# Editing a minibinder against an ArsR-type protein

We begin with a 94-residue minibinder that lays its second and third helices against a largely helical surface of its target, an HTH arsR-type domain-containing protein.

Here is the target: MVHHQFAALGDPTRLAFVERLARGPTSVGELAAPTALSLPAVLKHVRVLEDAGLVTTVKRGRIRECRLRDDALVAVAAWTAHQQALWSARLDALGTLLEET

And here is the starting design: SDAAIQKAAEQIKERLPGLTREQRERTERVLRLIERFRERVRKARESGDLSKEEEKEIEEAEEAVLRAMNDVIEAMDALIIANKIEDALKKLNN

The predicted pose of the binder on its target:
């Protein structure tokens, strides 16, 4: 379960989308606007996030709105804690190596 | 090599603005240890007395340090994004 969501977050483009969506919902078109990606490529990324249970889309007229799911916040918080722990462990390992060498 | 370690240290320094204050302070302490390591290696090589085994040990230490530095750099890019996401999530709940 968590590994599937972590895999979906393992892409710089999808991380940027999650960062934007953490500030609130937006349209798929607005997600695409700052990227160099085609709209079909953006939609594939959004689908990966949606399939992982992190994002939902709703069609509102001609606009497809994208938002973080409420139940995805636990997974996103777990991901951030994991990155902090990974970095901390790697920094400590480097520090220990430098002191012992 | 020393040049590779210097370049990796610069890459770590370039990423400091994206860190929290605590993360930056911890990283800066390790950067100082890297500089001490580089100085120790430079002085050892300037002595001119290194055996073949001692030179190999220095080269292995440099490679290990560089690998560990690269591991940190790899983790820093994701950490910076994680910091931004965490900040955004806190504002959403306020």
């Amino acid at each position: 379960m968590v590994h599937h969501q972590f895999a979906a977050l393992g892409d710089p483009t999808r991380l940027a989308f999650v960062e934007r969506l953490a500030r609130g919902p937006t349209s798929v078109g607005e997600l695409a606007a700052p990227t160099a990606l085609s709209l079909p490529a953006v939609l594939k990324h959004v689908r990966v996030l949606e399939d992982a249970g992190l994002v939902t889309t709703v069609k509102r007229g001609r606009i497809r709105e994208c938002r973080l799911r409420d139940d995805a916040l636990v997974a996103v918080a777990a991901w951030t804690a994991h990155q902090q722990a990974l970095w901390s462990a790697r920094l400590d390992a480097l520090g220990t190596l430098l002191e012992e060498t | 090599s020393d040049a590779a370690i210097q370049k990796a240290a610069e890459q770590i320094k370039e990423r400091l603005p994206g860190l929290t204050r605590e993360q930056r302070e911890r990283t800066e302490r390790v950067l100082r240890l890297i500089e001490r390591f580089r100085e120790r290696v430079r002085k050892a090589r300037e002595s001119g007395d290194l055996s073949k085994e001692e030179e190999k040990e220095i080269e292995e230490a440099e490679e290990a340090v560089l690998r560990a530095m690269n591991d940190v750099i790899e983790a820093m890019d994701a950490l910076i994004i994680a910091n931004k996401i965490e900040d955004a999530l806190k504002k959403l709940n306020n």

None of these binders has been made or tested; structures and outcomes alike are computed.

Binder helix 2 follows the target from W87 to T101, with binder R26 forming a salt bridge to target D92. Helix 3 shares the target's hydrophobic stripe of L91, L94, L97 and L98, then runs past R90 and W87 to reach target L15, E19 and A22. Each round edits the running best and is compared with it.

## Round 1: I34F and I81A

In helix 2, I34 rests on target L98 and becomes aromatic. In helix 3, I81 touches target L15 and shrinks to alanine.

The modelled interaction gets stronger, and both edits carry forward. Each keeps its partner, while binder V30 gains target G95. The helices may settle a little differently, but we cannot credit either edit alone.

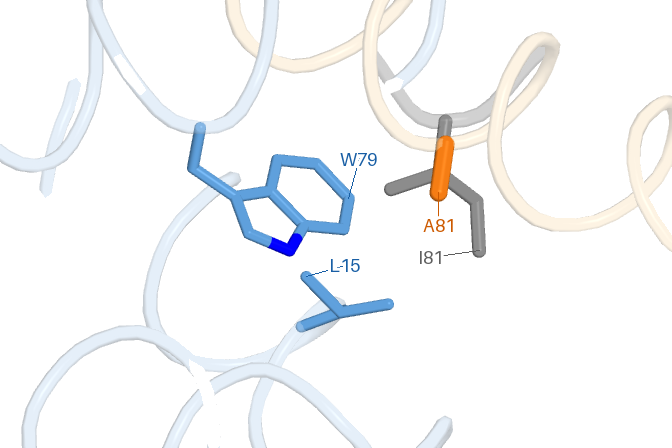
I81A beside target L15 and W79, with the old side chain gray, the new one orange and target residues blue. Each close-up shows one of several predicted models, with close polar atoms joined by dashes; the text goes by what most predictions agree on, which may be fewer bonds.

## Round 2: A75T

Midway along helix 3, A75 touches target W87. Threonine adds a methyl and a hydroxyl.

Predicted affinity rises, so we keep the edit. T75 holds on to target W87 and also reaches L86 and R90, probably filling space that alanine leaves empty.

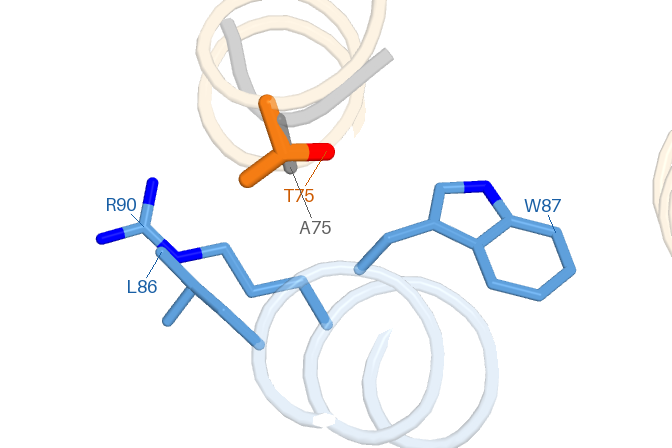
A75T with target L86, W87 and R90.

## Round 3: A68F, T75Y and I85V

Along helix 3, A68 meets target L94, T75 meets L86, W87 and R90, and I85 meets V18, E19 and T80. The first two gain rings, and the third loses a methyl.

The modelled interaction gets weaker, and the running best stands. F68 adds target A93 and L97, and Y75 hydrogen-bonds to R90, but V85 retains only E19. Binder D71 and E74 lose their polar links to target R90. Tyrosine may disturb that arrangement, though the trimmed I85 could also matter.

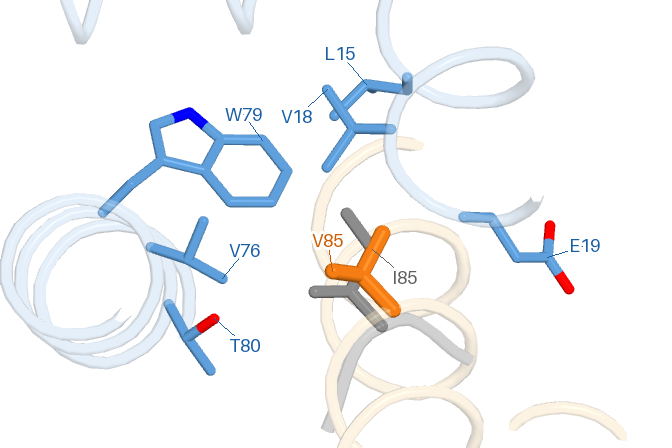
I85V amid target L15, V18, E19, V76, W79 and T80.

## Round 4: A61S

Early in helix 3, A61 lies against T101, the target's terminal loop residue. Serine adds a hydroxyl.

Predicted affinity is essentially unchanged, so alanine stays. S61 only grazes T101, suggesting that this edge contact contributes little.

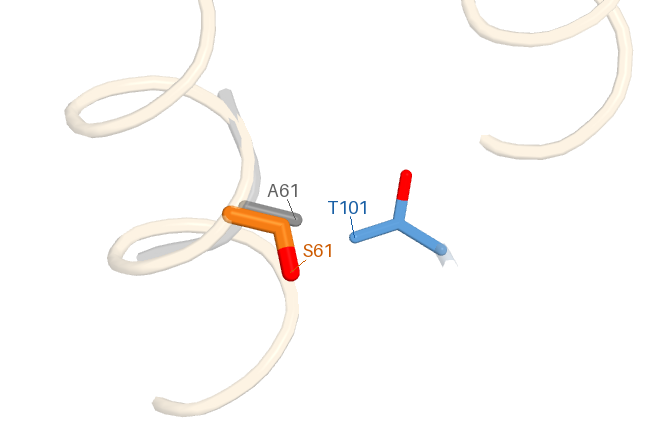
A61S next to target T101.

## Round 5: A68F

Now A68, the helix 3 residue on target L94, becomes phenylalanine by itself.

The modelled interaction holds level, and the edit is dropped. The ring spans target A93, L94 and L97, while binder E86 loses its packing against target T80. So a wider footprint need not help, and round 3's decline probably involves its other edits.

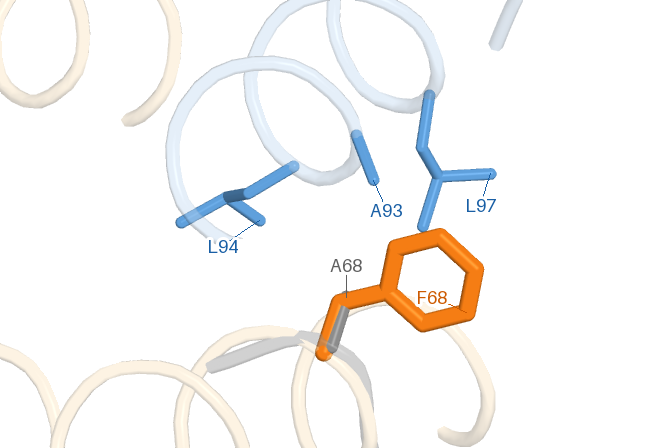
A68F with target A93, L94 and L97.

## Round 6: K91Y

Late in helix 3, K91 sits near target R23, placing positive charges together. Tyrosine is neutral.

We see no real change in predicted affinity, and lysine remains. Y91 leans against R23, removing the repulsion, but perhaps that repulsion costs little at the rim, where water can screen it.

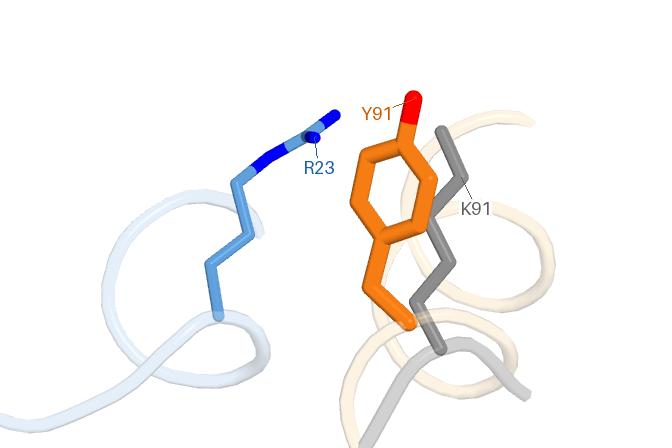
K91Y beside target R23.

## Round 7: L33K and I85V

L33 in helix 2 touches target G95, L98 and E99, and takes on a charge. I85, against target V18, E19 and T80, is shortened again.

Predicted affinity falls, and neither edit survives. K33 makes a salt bridge with target E99 but leaves G95. V85 leaves target V18, and binder E86 loses its hydrogen bond to target T80. The new charge pair apparently cannot repay these losses.

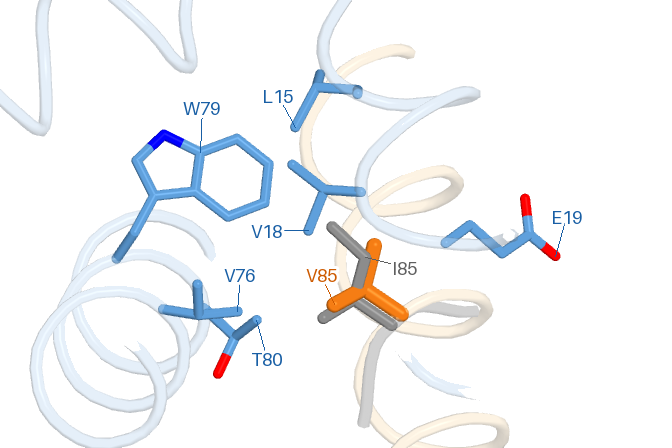
I85V with target residues including V18, E19 and T80.

## Round 8: V30F, A88Y and L92W

All three positions become aromatic. V30 in helix 2 sits on target L91, L94 and G95. In helix 3, A88 contacts target A22 and R23, which L92 only brushes.

The result is a weaker modelled interaction, so we discard the set. F30 trades target G95 for L98, Y88 keeps its partners, and W92 reaches target L68 and L73. Binder L33 loses target G95 and binder F34 loses L98, hinting that F30 crowds its neighbors.

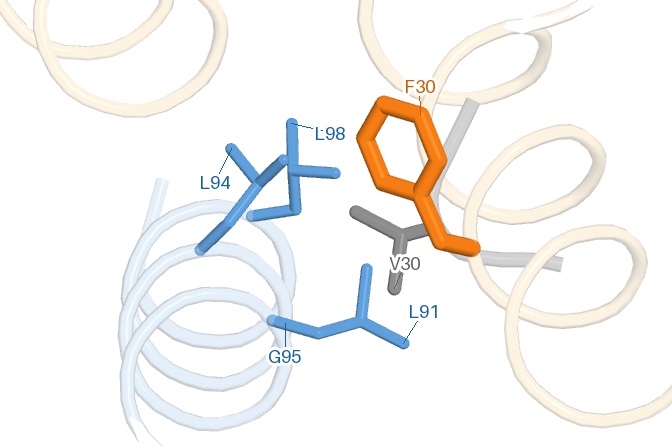
V30F among target L91, L94, G95 and L98.

## Round 9: Q23R, V30I and E74Q

In helix 2, Q23 lies on target W87, and V30 on L91, L94 and G95. In helix 3, E74 forms a salt bridge with target R90.

Predicted affinity falls sharply, leaving the running best in place. The binder's new R23 adds target Q84, I30 loses G95, and Q74 offers R90 only a hydrogen bond. Binder E86 also loses its hydrogen bonds to target T80 and Q84. Neutralizing E74 is a plausible cost, but it is not isolated.

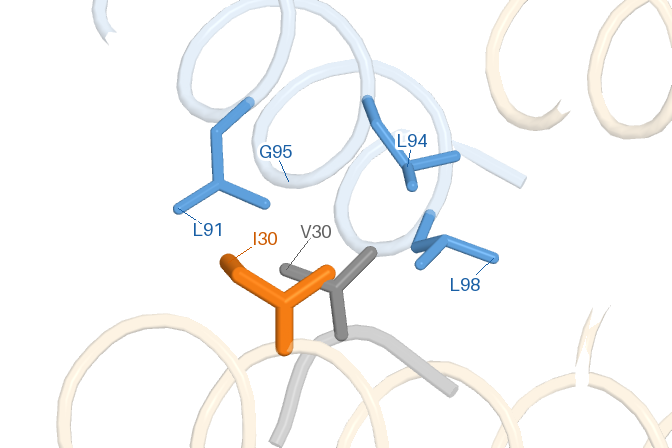
V30I with target L91, L94, G95 and L98.

## Round 10: L33F

L33, touching target G95, L98 and E99 from helix 2, becomes a larger hydrophobe.

The modelled interaction is about as strong as before, and leucine stays. F33 keeps L98 and E99 but not G95, while binder R26 gains target L91. The ring seems tolerated without fitting any better.

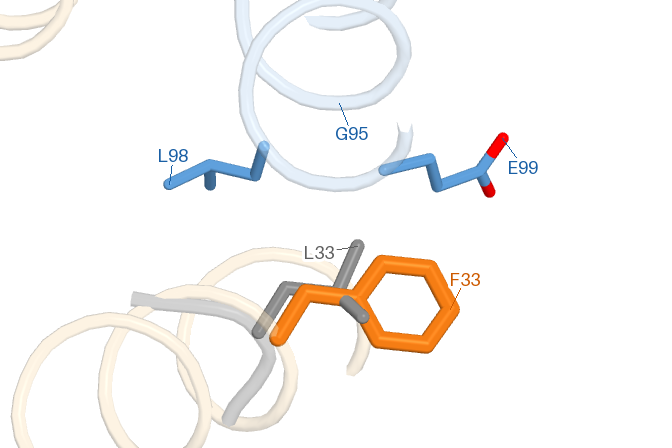
L33F near target G95, L98 and E99.

## Round 11: E74Y, L79N and A88L

On helix 3, E74 pairs with target R90, L79 lies against Q84 and W87, and A88 meets A22 and R23.

The modelled interaction gets much weaker, and all three edits go. Y74 finds no stable partner, N79 keeps leucine's neighbors, and L88 shifts to target E19. Target R90 also loses its hydrogen bond with binder D71 and its contact with T75. Loosening R90 and putting a polar group against W87 may both hurt.

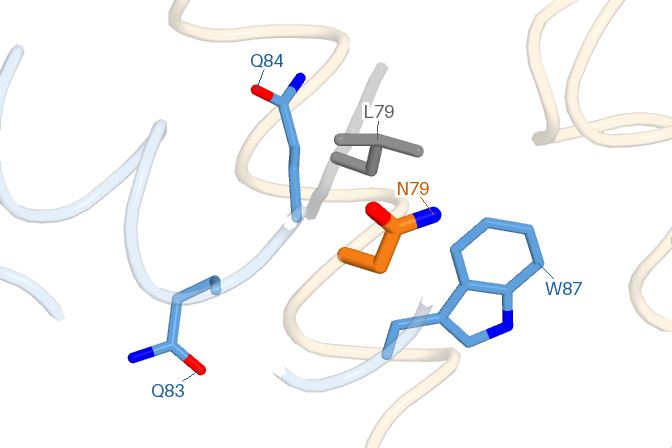
L79N beside target Q83, Q84 and W87.

## Round 12: Q23A

Binder Q23, resting on target W87 from helix 2, is cut back to alanine.

Predicted affinity falls steeply, so glutamine stays. A23 still touches W87, and local contacts do not explain the drop. Farther away, binder I85 moves from target T80 to V76, and E86 loses its hydrogen bonds to T80 and Q84. Round 9 shows the same shift, so glutamine may help seat the whole binder.

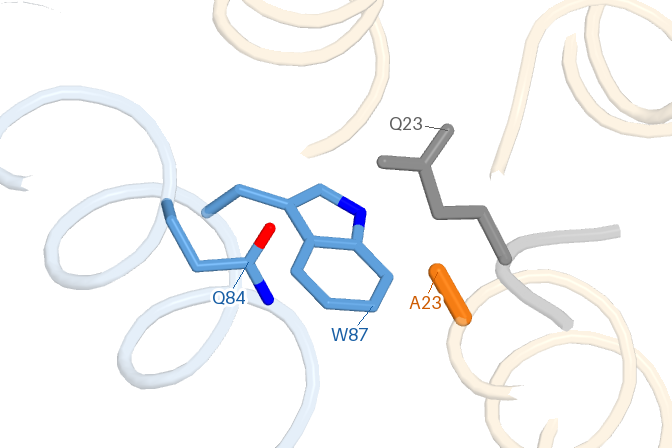
Q23A with target Q84 and W87.

## Round 13: A78E and N83Q

In helix 3, A78 contacts target W79 and Q83, while binder N83 skims target Q84. Both get longer, and position 78 becomes charged.

This pair makes the modelled interaction weaker and is set aside. E78 makes only glancing contact with target G10, W79 and Q83, as does the binder's Q83 with T80 and Q84. Binder E86 again loses its hydrogen bonds. Glutamate may be a poor match for these uncharged neighbors.

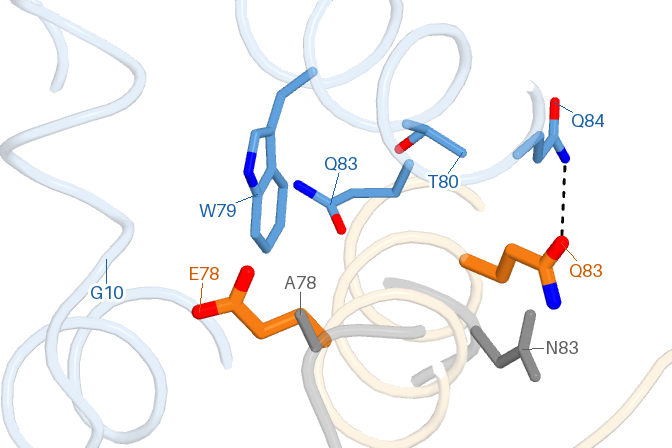
A78E and N83Q with target G10, W79, T80, Q83 and Q84.

## Round 14: R26L, A82Y and L92H

R26 in helix 2 lies on target W87, hydrogen-bonds to S88 and pairs with D92. In helix 3, A82 nestles against target W79, T80 and Q83, and L92 brushes A22 and R23.

We get a large fall in predicted affinity and keep nothing. L26 retains only W87, Y82 shifts to target V76 and T80, and binder E86 loses its hydrogen bonds. H92 bonds to the backbone of target R23, but arginine's missing polar links and tyrosine's bulk probably outweigh that.

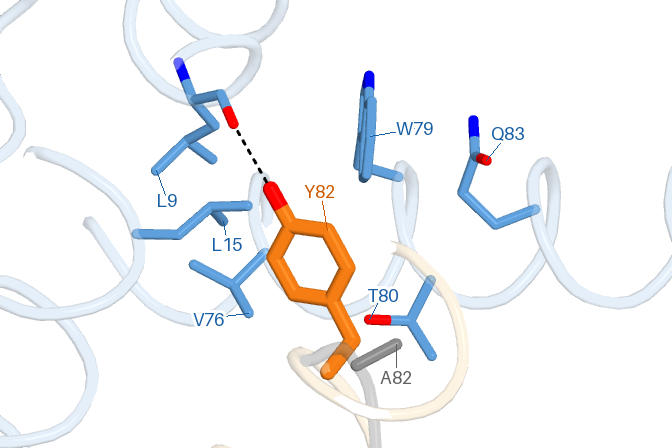
A82Y amid target L9, L15, V76, W79, T80 and Q83.

## Round 15: F37I and L79F

F37 in helix 2 covers target L98 and T101, and gives up its ring. L79 in helix 3, against target Q84 and W87, acquires one.

The modelled interaction gets far weaker, and the running best is unchanged. The binder can no longer be placed reliably, so we have no contacts to explain why.

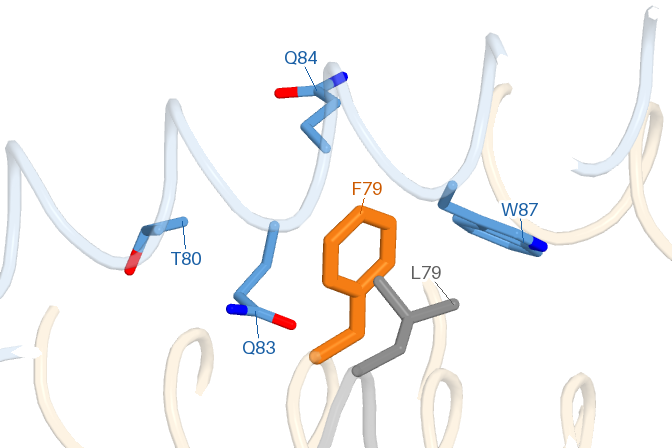
L79F with target T80, Q83, Q84 and W87.

## Round 16: A78N, K84H and A88S

Along helix 3, A78 touches target W79 and Q83, K84 lies against E19, and A88 meets A22 and R23. Each replacement is polar.

Predicted affinity rises, and all three edits carry forward. N78 keeps alanine's partners, while H84 and S88 both hydrogen-bond to target E19. Binder I85 moves from target T80 to V76, and L89 from A22 to L73. Giving the E19 carboxylate donors is a likely benefit, though no edit is isolated.

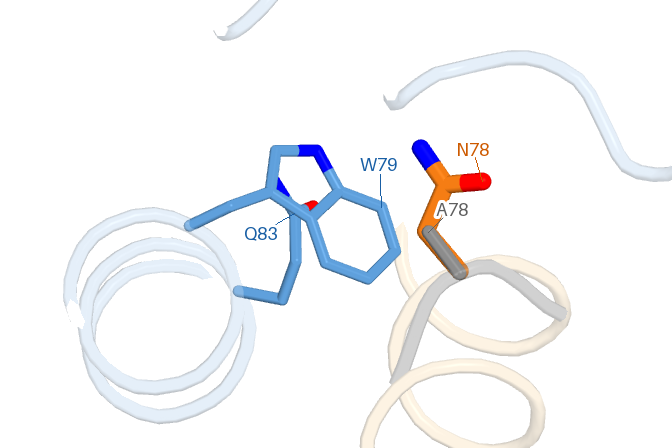
A78N beside target W79 and Q83.

## The design with I34F, A75T, A78N, I81A, K84H and A88S

Our best design overall is this: SDAAIQKAAEQIKERLPGLTREQRERTERVLRLFERFRERVRKARESGDLSKEEEKEIEEAEEAVLRAMNDVIETMDNLIAANHIEDSLKKLNN

It combines rounds 1, 2 and 16. Its predicted affinity is far above the starting design's, and its interface is modelled with confidence.

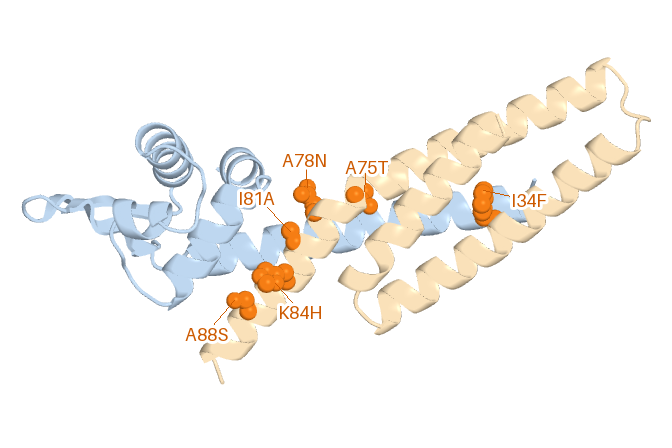
The whole final complex, with the target pale blue, the binder pale orange and side chains that differ from the start as orange spheres.

## What this target wants from a binder

The predictions favor hydrophobic cover for the target's leucine stripe, supplied by binder V30, L33, F37, V65, M69 and V72. Around target W87, they favor glutamine at binder position 23 and threonine at 75, both supported by single edits, along with leucine at 79.

They also favor specific polar partners, although this evidence is less direct. Binder R26 serves target S88 and D92, binder D71 and E74 hold target R90, and binder H84 and S88 bond to target E19. Binder E86 bonds to target T80 and Q84, links that repeatedly vanish when predicted affinity falls.

As for what to avoid, lone aromatic edits at binder positions 33, 68 and 91 bring no predicted gain. Combinations that enlarge V30, T75 or A82, shorten I85, charge position 33 or 78, replace F37 or L79, or neutralize R26 or E74 all weaken the modelled interaction, though the blame is shared. The predictions favor modest side chains that fit the available space and leave those polar links intact.